The target is the nucleoid-associated protein UY92_C0014G0096, from Bacteria; the sequence shown may be one domain of it. The binder is an antibody Fv, a VH paired with a VL.

Target sequence: MFNKLKQFKDLRDQAKELQSKLAEETVTVKTAGDKVILTLDGNLTLTALAIDDDLLSPDKKTKLQEAIKEAHADALKKIQRIMAMKMKEMGGLPNIPGLS

Starting design: VH: QVQLQQSDAELVKPGASVKISCKASGYTFTDNEMHWAKQKPEQGLEWIGYIIPEGGVAKYNEKFKGKATLTADKSSSTAYMQLNSLTSEDSAVYFCKRGRVGHWGQGTTLTVSS VL: DIQMTQSPASLSVSVGETVTITCRASENINNELAWYQQKQGKSPQLLVYAADNLYDGVPSRFSGSGSGTQYSLKINSLQSEDFGSYYCQHQGLDTYTFGGGTRLEIK

Folding the sequences together gives this model.
């Protein structure tokens, strides 16, 4: 009984530490010839988005949407590597729901 | 570990310009925006803006447009803030900060005095 | 432009007391708010991010709460090392507005 309560507290503390470390980590990616620049953090929050004015007209709508979609996909791939690296640095295989 | 080392304190005359540096280490400089903030003595913090080093794109608090210019040098992992047309109102400690959830530089004291 | 109204501006309290500091945003900021502590002569230090996530290494006597336009930082059982200044900050994509700050002093 006592060991299970300590084990639960330890897992909670490890999850909080991981979340904090992931919130500090970011990746920045560029698409559409540097006209879309996107930053994503390790908890998948969009933290920066810069769009060149050349893409802010109605006839560029589809190009802008595809550039953002591509940047987001690229950032997610890079975040997966960061998640794996941070879990390795914390000394273990994760048993935390929601992590790949 | 992440470190942000800012340039030394500056004493300058009104009307001059100054360029404050923030050298980053311990992370990939191009993966994160760099923020700048101003704090006058015994006053609160003001956000100046940020720069995205990867593209060299800066965003500014409207209050600081024309006063501050943010740049970054990827080869030296150093962000810069230039302040122009200095007055006594620009006397403050200036901080750089990595991203939204991240580390702060130690601060650079700017004194504008006749 | 999003404005952040932080209160109180200063507070004089004793060790062991519970303190609440508030920030009100001029519009819904969807929990995009951080809390910082700043000791005299030092850089600010993160306490809470995304309104209610306690940053790793911050004592559990600190907590953040709120939603929409109203947010709070609570300090239970104040310690002598907790005296200093506190700031909230909205963290949007294009704007990063600080509250006016709260100076927490020993009574």
């Amino acid at each position: 009984m006592f060991n299970k309560l300590k084990q639960f507290k330890d897992l909670r503390d490890q999850a909080k530490e991981l979340q904090s470390k992931l919130a500090e980590e970011t990746v920045t990616v560029k698409t559409a010839g540097d006209k879309v620049i996107l930053t994503l953090d390790g908890n998948l929050t969009l933290t920066a988005l810069a769009i060149d004015d050349d893409l802010l007209s109605p006839d560029k709508k589809t190009k802008l949407q595809e550039a953002i979609k591509e940047a987001h996909a690229d950032a997610l791939k890079k975040i997966q590597r960061i998640m794996a690296m941070k879990m390795k640095e914390m000394g273990g295989l994760p048993n935390i729901p929601g992590l790949s | 570990q992440v470190q942000l080392q800012q340039s030394d304190a500056e004493l300058v005359k009104p009307g001059a310009s100054v360029k404050i540096s923030c050298k980053a280490s311990g992370y990939t400089f191009t993966d994160n925006e760099m923020h700048w903030a101003k704090q006058k003595p015994e006053q609160g913090l003001e956000w100046i803006g940020y720069i995205i080093p990867e593209g060299g794109v800066a965003k500014y608090n409207e209050k600081f447009k024309g006063k501050a210019t943010l740049t970054a040098d990827k080869s030296s992992s150093t962000a810069y803030m230039q302040l122009n047309s200095l007055t006594s109102e620009d006397s403050a400690v200036y901080f750089c900060k990595r991203g939204r959830v991240g580390h702060w530089g130690q601060g650079t004291t700017l004194t504008v005095s006749s | 432009d999003i404005q952040m109204t932080q209160s109180p501006a200063s507070l004089s309290v004793s060790v062991g007391e519970t303190v609440t500091i508030t920030c009100r945003a001029s519009e819904n900021i969807n929990n995009e708010l951080a809390w910082y502590q700043q000791k005299q002569g030092k850089s600010p230090q993160l306490l809470v991010y995304a309104a209610d996530n306690l940053y790793d290494g911050v004592p559990s006597r600190f907590s953040g709460s709120g939603s929409g336009t109203q947010y709070s930082l609570k300090i239970n059982s104040l310690q002598s090392e907790d005296f200093g200044s506190y700031y909230c900050q909205h963290q949007g994509l294009d704007t990063y507005t600080f509250g006016g700050g709260t100076r927490l002093e020993i009574k």

Residues are numbered sequentially along each chain as shown. Every structure and every outcome here is computed, not measured; no experiment has yet tested any of these effects.

The starting design sits across two kinds of surface. VH covers a stretch of strand and loop on the target. In CDR-H1, Asp31 and Asn32 hydrogen-bond around Thr26 and Thr28. In CDR-H2, Glu54 forms a salt bridge with the target's Lys30. In CDR-H3, Arg98 pairs with Glu25, Arg100 reaches the backbone of Leu46, and Val101 lies against Ala23 and Glu24. VL covers the neighboring helix, where Tyr49, Tyr55 and Asp56 gather around Gln19, Ser20 and Glu24, while Leu93 rests on Leu46, Thr47 and Ala48. The target therefore offers acidic spots (Glu17, Glu24, Glu25), basic ones (Lys21, Lys30, Lys78) and a small nonpolar area around Ala48.

Each design below is compared with the baseline, meaning the best design so far. Before reading an outcome, try to predict it from the chemistry.

## VH E33L with VL Y55K

The first design combines two substitutions. VH Glu33, in CDR-H1, lies near the target's Thr39, Thr47 and Ala48 but makes little of them. VL Tyr55, in CDR-L2, lies against Ser20 and Glu24 and hydrogen-bonds to Glu24.

Computed binding goes up, and this design becomes the baseline. Leu33 now rests on Ala48, and Lys55 forms a salt bridge with Glu24. VH Asp31 also gains a salt bridge with the target's Lys78, though a few contacts elsewhere disappear, including that of VH Val57 with Ala50. A likely reason is better matching: a nonpolar side chain beside an alanine, and a positive one beside a glutamate. The two changes came together, so their shares are unknown.

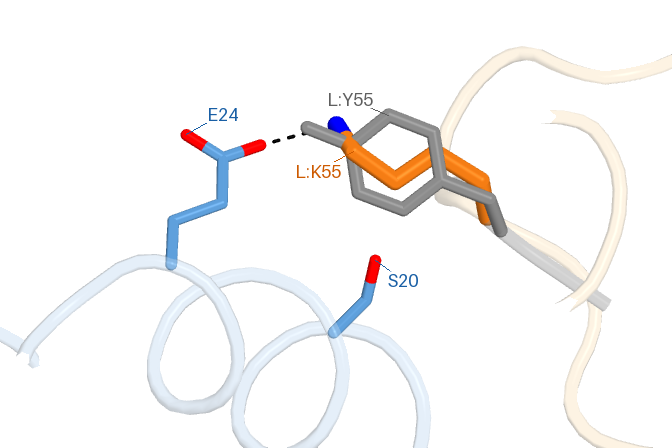
VL Y55K, with the target's Ser20 and Glu24; the old side chain is gray, the new one orange and the target's residues blue. Each close-up shows one of several predicted models, with close polar atoms joined by dashes; the discussion ignores those that don't recur across predictions.

## VH L33W with VH V101Y

Both substitutions enlarge a VH side chain and make it aromatic. In the baseline, Leu33 covers Ala48, and Val101, in CDR-H3, touches Ala23 and Glu24.

The model predicts a large loss, so the baseline stays. Trp33 keeps its contact with Ala48 and even adds a hydrogen bond to Thr39, but Tyr101 has only slight contact with Ala23 and Asp41. Asp31 loses its salt bridge with Lys78, and Glu54 loses its contact with Thr28. The added bulk may disturb neighboring contacts, though the pair does not show which residue is responsible.

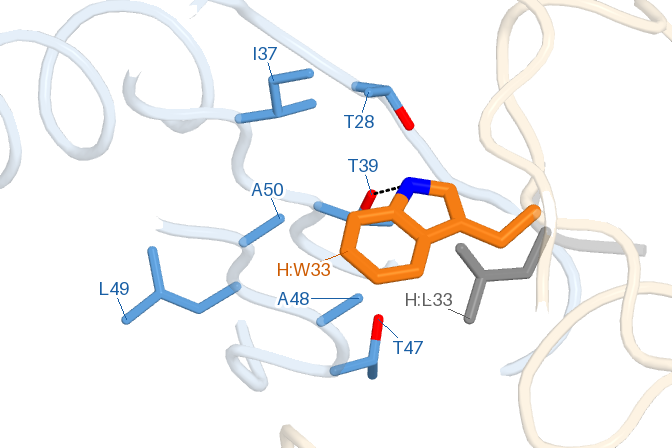
VH L33W, with the target's Thr28, Ile37, Thr39, Thr47, Ala48, Leu49 and Ala50.

## VH I52T with VL Y49S

VH Ile52, in CDR-H2, lies against the target's Ile37. VL Tyr49, a framework residue, lies against Ala23 on the helix. Here they become threonine and serine.

The modelled interaction gets much weaker, and the baseline is unchanged. The model gives no reliable placement for either new side chain, so there are no new contacts to read. One plausible reason is that both substitutions give up nonpolar surface next to nonpolar target residues.

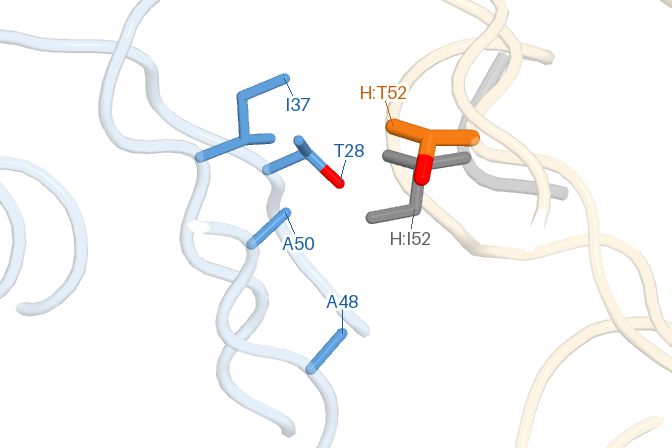
VH I52T laid onto the earlier design's pose, with the target's Thr28, Ile37, Ala48 and Ala50.

## VH R100M with VL Y49E

VH Arg100, in CDR-H3, lies along the target's Thr47 and becomes an uncharged methionine. VL Tyr49, still beside Ala23, becomes a glutamate.

Computed binding drops a long way; the baseline holds. Again the binding pose cannot be trusted. Glu49 would bring negative charge toward a helix that already carries Glu17 and Glu24, which may count against it. The contacts do not explain what the methionine contributes.

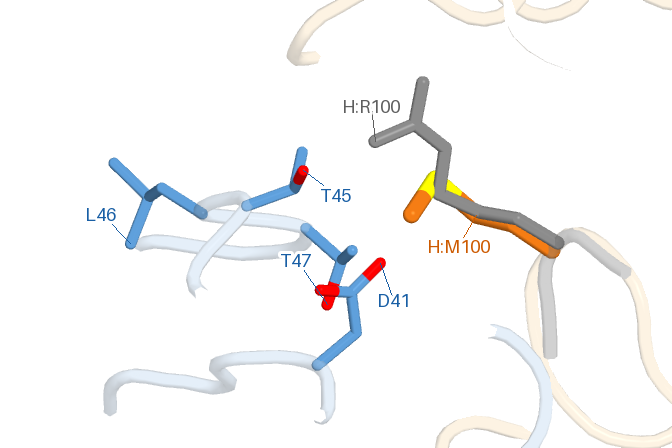
VH R100M laid onto the earlier design's pose, with the target's Asp41, Thr45, Leu46 and Thr47.

## VH I52W with VH V101N

Ile52 returns, this time as a much larger tryptophan in place of the side chain beside Ile37. Val101, beside Ala23 and Glu24, becomes a polar asparagine.

The prediction is a large loss, and the baseline remains. Neither new residue can be placed with confidence. Tryptophan may be too big for a spot that isoleucine fills, and asparagine is a less natural partner for Ala23, but the design cannot separate the two effects.

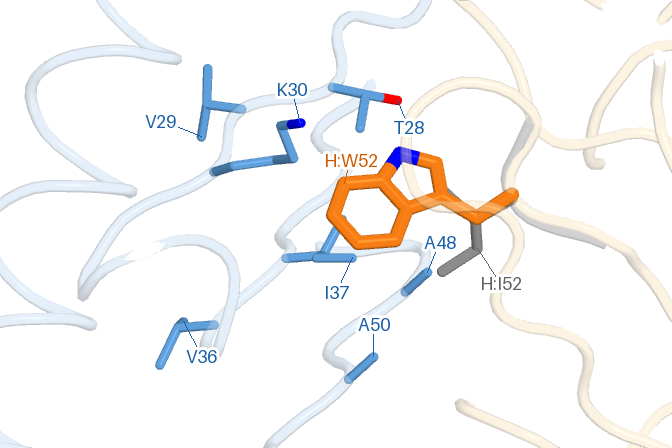
VH I52W laid onto the earlier design's pose, with the target's Thr28, Val29, Lys30, Val36, Ile37, Ala48 and Ala50.

## VH V101A with VL N53K

Val101 is now trimmed to alanine. In VL, Asn53 of CDR-L2, which only grazes the target's Gln19, becomes lysine.

Computed binding goes up, and this design is the new baseline. Ala101 keeps its contact with Ala23 but gives up the one with Glu24. Lys53 lies along Gln19, and the unchanged Tyr49 spreads onto Gln19 and Ser20, with a hydrogen bond from its side chain to the backbone of Ser20. The fuller VL contact with the helix probably helps. Which substitution brings it about is not shown.

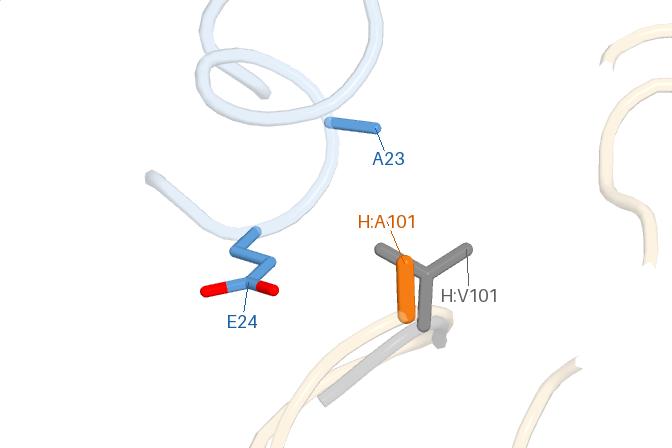
VH V101A, with the target's Ala23 and Glu24.

## VH E54S with VL L93I

VH Glu54 touches Thr28 and Lys30 and holds a salt bridge with Lys30; serine is shorter and uncharged. VL Leu93, in CDR-L3, covers Leu46, Thr47 and Ala48; isoleucine has the same atoms in a different arrangement.

The modelled interaction becomes far weaker, leaving the baseline in place. No dependable pose emerges. Losing the charge opposite Lys30 is a reasonable suspect, but the leucine change came along with it, so the cause stays open.

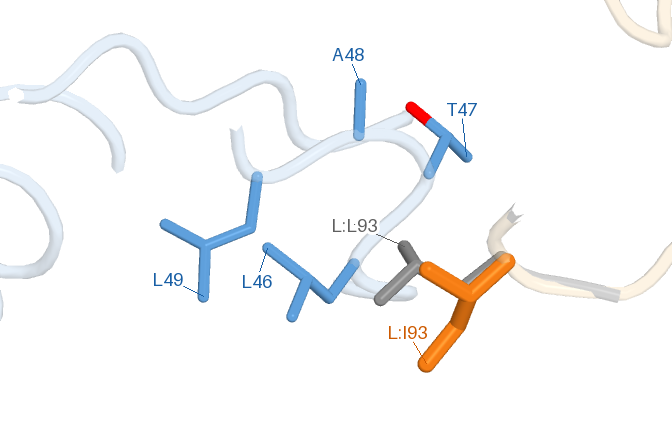
VL L93I laid onto the earlier design's pose, with the target's Leu46, Thr47, Ala48 and Leu49.

## VH R100G with VL D56F

Arg100, beside Thr47, loses its whole side chain. VL Asp56, in CDR-L2, has a mixed setting: a salt bridge with Lys21 and a hydrogen bond from its backbone to Ser20, but also the like charge of Glu17 close by. It becomes phenylalanine.

A large predicted loss follows, and the baseline stays. The model finds no trustworthy position for the new residues. Phenylalanine cannot form the salt bridge with Lys21, and glycine has no side chain to lay against Thr47; either could matter.

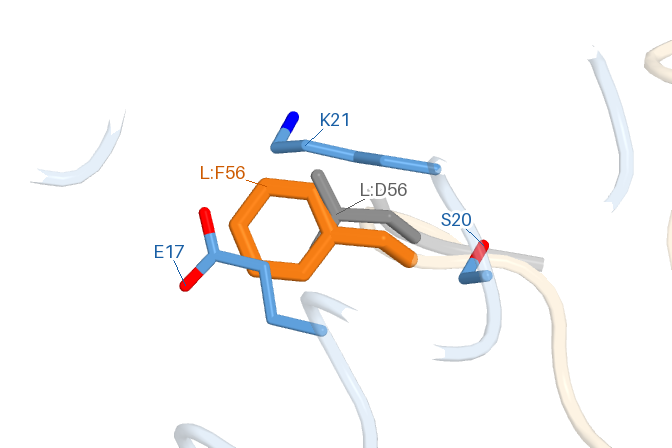
VL D56F laid onto the earlier design's pose, with the target's Glu17, Ser20 and Lys21.

## VL L93V

This design makes a single substitution, so its effect can be read directly. Leu93 still covers Leu46, Thr47 and Ala48, and valine is slightly smaller and equally nonpolar.

Computed binding falls sharply, and the baseline is kept. The model no longer offers a confident pose. Valine, like isoleucine, branches right next to the backbone, whereas leucine does not; that shape difference may be what this spot rejects.

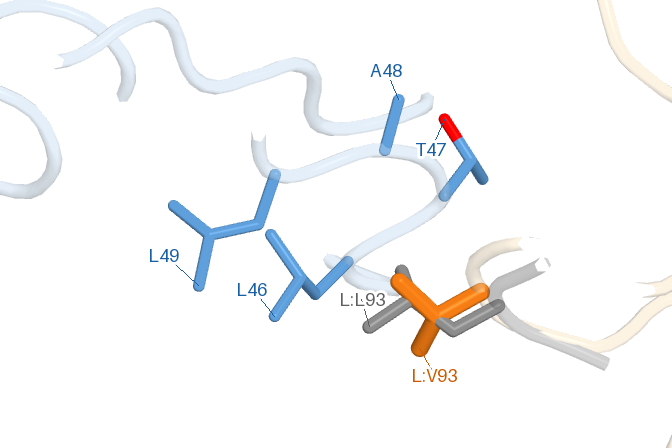
VL L93V, with the target's Leu46, Thr47, Ala48 and Leu49.

## VH R98Q with VL Y96D

VH Arg98, in CDR-H3, forms a salt bridge with the target's Glu25, and its side chain hydrogen-bonds to the backbone of Glu24. Glutamine is polar but uncharged. VL Tyr96, in CDR-L3, has only light contact with Thr47 and becomes aspartate.

The outcome is a large predicted loss, with no change of baseline. No new contacts can be read with confidence. Glutamine cannot replace the salt bridge with Glu25, which is the likelier explanation, though Y96D may share the blame.

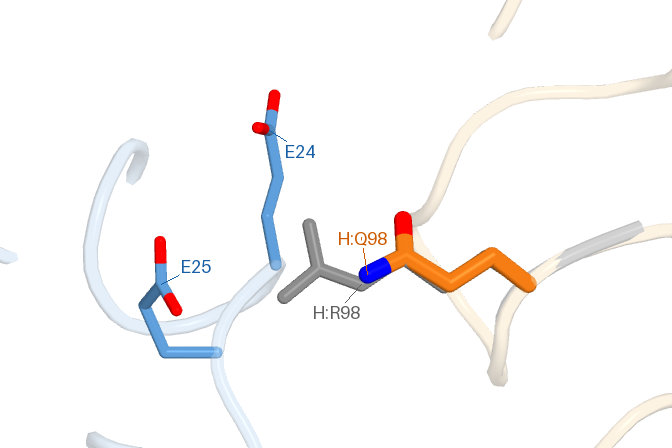
VH R98Q laid onto the earlier design's pose, with the target's Glu24 and Glu25.

## VL L93F

Leu93 is again changed alone, now to the larger, aromatic phenylalanine, over the same Leu46, Thr47 and Ala48.

Computed binding is essentially level, so the baseline stays as it is. Phe93 keeps all three contacts and adds Leu49. The extra contact brings no clear predicted benefit. Phenylalanine, like leucine, is not branched next to the backbone, which fits the idea raised by valine.

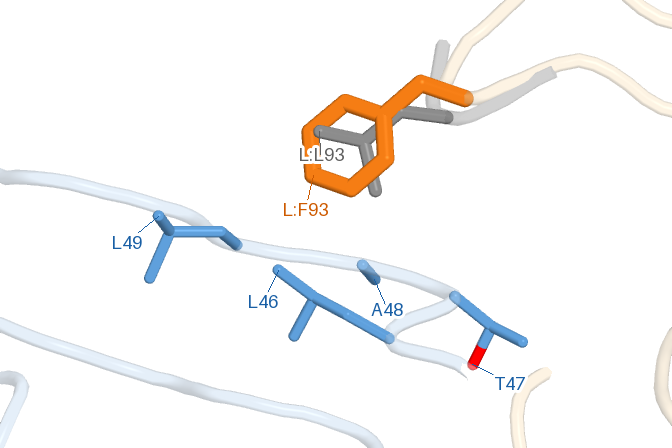
VL L93F, with the target's Leu46, Thr47, Ala48 and Leu49.

## VH D31E with VH V57P

Asp31 is the busiest residue in CDR-H1. Its backbone hydrogen-bonds to Thr26 and Thr28, its side chain bonds to the backbone of Thr28, and it forms a salt bridge with Lys78. Glutamate keeps the charge but is one carbon longer. Val57, in CDR-H2, lightly touches Ile37 and Ala50 and becomes proline.

The model predicts much weaker binding, and the baseline survives. Neither residue receives a reliable placement. The extra length at position 31 may upset a closely fitted set of contacts, but proline's rigidity is an equally open possibility.

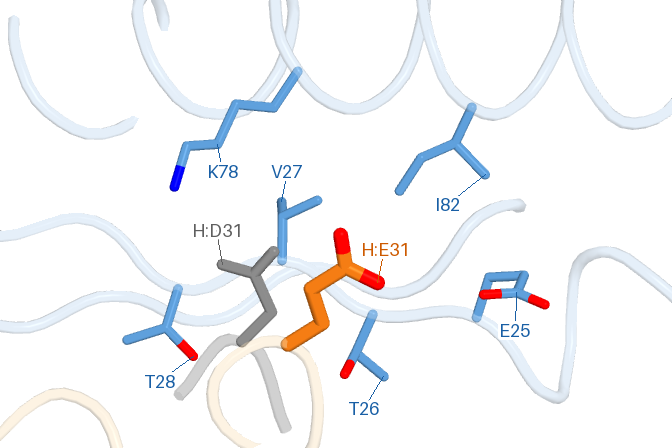
VH D31E laid onto the earlier design's pose, with the target's Glu25, Thr26, Val27, Thr28, Lys78 and Ile82.

## VH E54R with VL D56Q

Two acidic residues change here. Glu54, paired with Lys30, becomes a positive arginine. Asp56, paired with Lys21, becomes a neutral glutamine.

Computed binding goes down by a wide margin, and the baseline does not move. The pose is again uncertain. Arginine would set positive charge against Lys30, and glutamine gives up the charge facing Lys21, so both substitutions plausibly hurt.

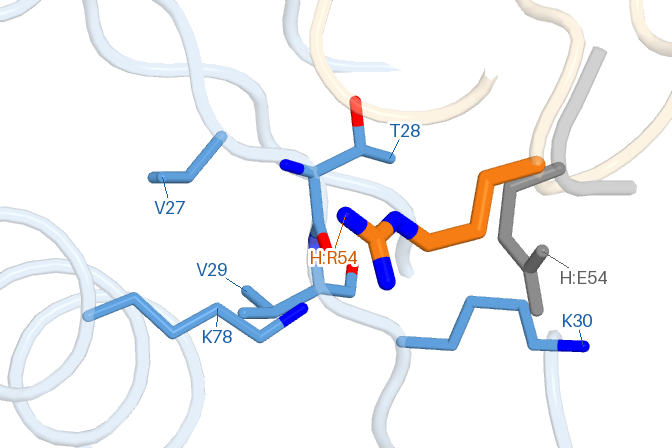
VH E54R laid onto the earlier design's pose, with the target's Val27, Thr28, Val29, Lys30 and Lys78.

## VH G99N

Gly99 sits in CDR-H3 between Arg98 and Arg100 and has no lasting contact with the target. Asparagine, the only substitution here, gives it a polar side chain.

The model predicts a gain, and this design becomes the baseline. The side chain of Asn99 hydrogen-bonds to the backbone of Glu24, and the residue also hydrogen-bonds to Thr26 and lies against it. Elsewhere, Leu33 reaches Thr39, VH Tyr50 touches Ala48, and VL Lys55 hydrogen-bonds to Ser20. Since nothing else changed, the gain belongs to this substitution, probably because a polar side chain now meets polar partners.

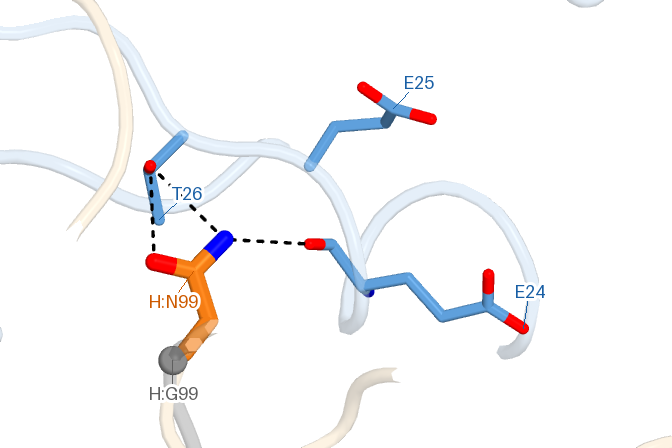
VH G99N, with the target's Glu24, Glu25 and Thr26.

## VH L33Y with VH R100H

Leu33, which now touches Thr39 and Ala48, becomes tyrosine. Arg100, beside Thr47, becomes histidine.

Predicted binding is far weaker, so the baseline stands. Tyr33 touches Thr39 and Thr47 but no longer Ala48, while His100 gains a hydrogen bond to Asp41 and still meets Thr47. Meanwhile, hydrogen bonds from Asp31, Lys55 and Asp56 are lost. The local gains may simply not repay those losses.

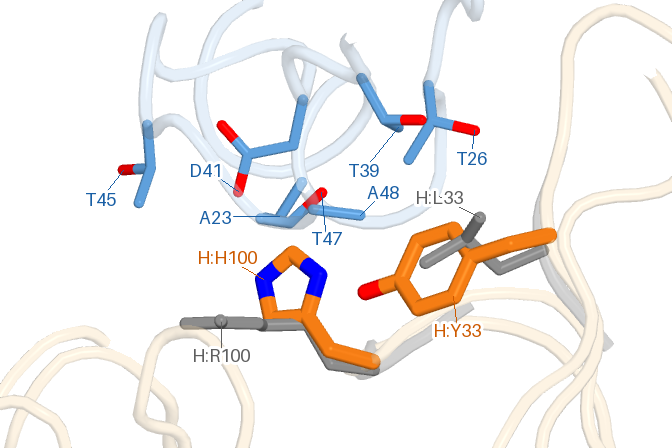
VH L33Y and R100H, with the target's Ala23, Thr26, Thr39, Asp41, Thr45, Thr47 and Ala48.

## VH E54S with VH V57T

Glu54, with its salt bridge to Lys30, again becomes serine. Val57, lightly touching Ile37 and Ala50, becomes the more polar threonine.

The modelled interaction gets much weaker, and the baseline is retained. The binder now settles in a different pose, where Ser54 comes only loosely near the target's Gly91 and Thr57 has no steady partner. Loss of the charge facing Lys30 may help release the original arrangement, though V57T could contribute.

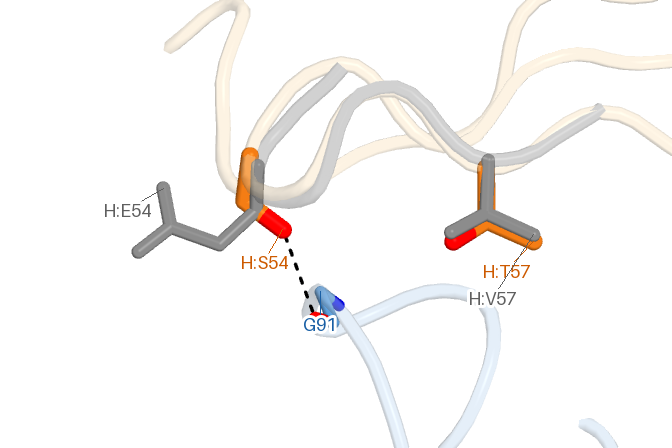
VH E54S and V57T, the old binder laid onto the new pose, with the target's Gly91.

## VH D31S with VH I52S

Asp31, with its hydrogen bonds to Thr26 and Thr28 and its salt bridge to Lys78, becomes a neutral serine. Ile52, against Ile37, becomes serine too.

A large loss is predicted, and the baseline is not replaced. The model cannot place either serine dependably. Serine lacks the charge for Lys78 and most of the nonpolar surface facing Ile37, so either change could account for the loss.

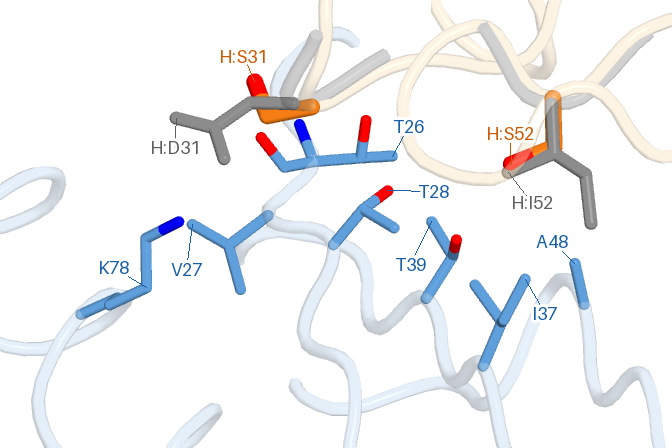
VH D31S and I52S laid onto the earlier design's pose, with the target's Thr26, Val27, Thr28, Ile37, Thr39, Ala48 and Lys78.

## The best design and what the target wants

The best design overall is the one that introduces G99N. It carries E33L, G99N and V101A in VH and N53K and Y55K in VL, and its computed binding is far better than that of the starting design.

Best design: VH: QVQLQQSDAELVKPGASVKISCKASGYTFTDNLMHWAKQKPEQGLEWIGYIIPEGGVAKYNEKFKGKATLTADKSSSTAYMQLNSLTSEDSAVYFCKRNRAGHWGQGTTLTVSS VL: DIQMTQSPASLSVSVGETVTITCRASENINNELAWYQQKQGKSPQLLVYAADKLKDGVPSRFSGSGSGTQYSLKINSLQSEDFGSYYCQHQGLDTYTFGGGTRLEIK

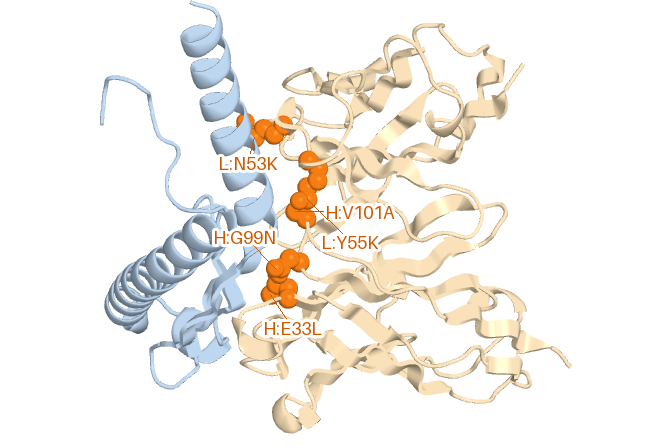
The whole final complex, target pale blue and binder pale orange, with the side chains that differ from the start as orange spheres.

Across this target, the predictions favor matching charge with opposite charge. On VH, they favor an acidic residue at 54 facing Lys30, aspartate at 31 near Thr26, Thr28 and Lys78, and arginine at 98 facing Glu25. On VL, they favor aspartate at 56 near Lys21 and lysine at 55 facing Glu24. Every substitution tried at 31, 54, 56 and 98 is predicted to do much worse, but always as part of a pair, so the evidence for each position is suggestive.

The nonpolar positions seem to depend on shape as well as polarity. VL position 93 gives the clearest lesson: leucine and phenylalanine are about equal, while valine alone is much worse. VH position 33 favors leucine over the larger aromatics tried, position 52 favors isoleucine, and position 101 favors a small nonpolar residue beside Ala23. VL Tyr49 is best left as an aromatic on the helix. These last four lessons also rest on paired changes. Arg100 belongs with them: methionine, glycine and histidine all accompany large predicted losses, without a single clear reason.

Asn99 in VH is the best-supported addition, since it was tested alone: a polar side chain that reaches Glu24 and Thr26. What the predictions advise against is removing or reversing a charge that already has a partner, adding bulk at VH 33 or 52, and assuming that a new contact guarantees stronger binding.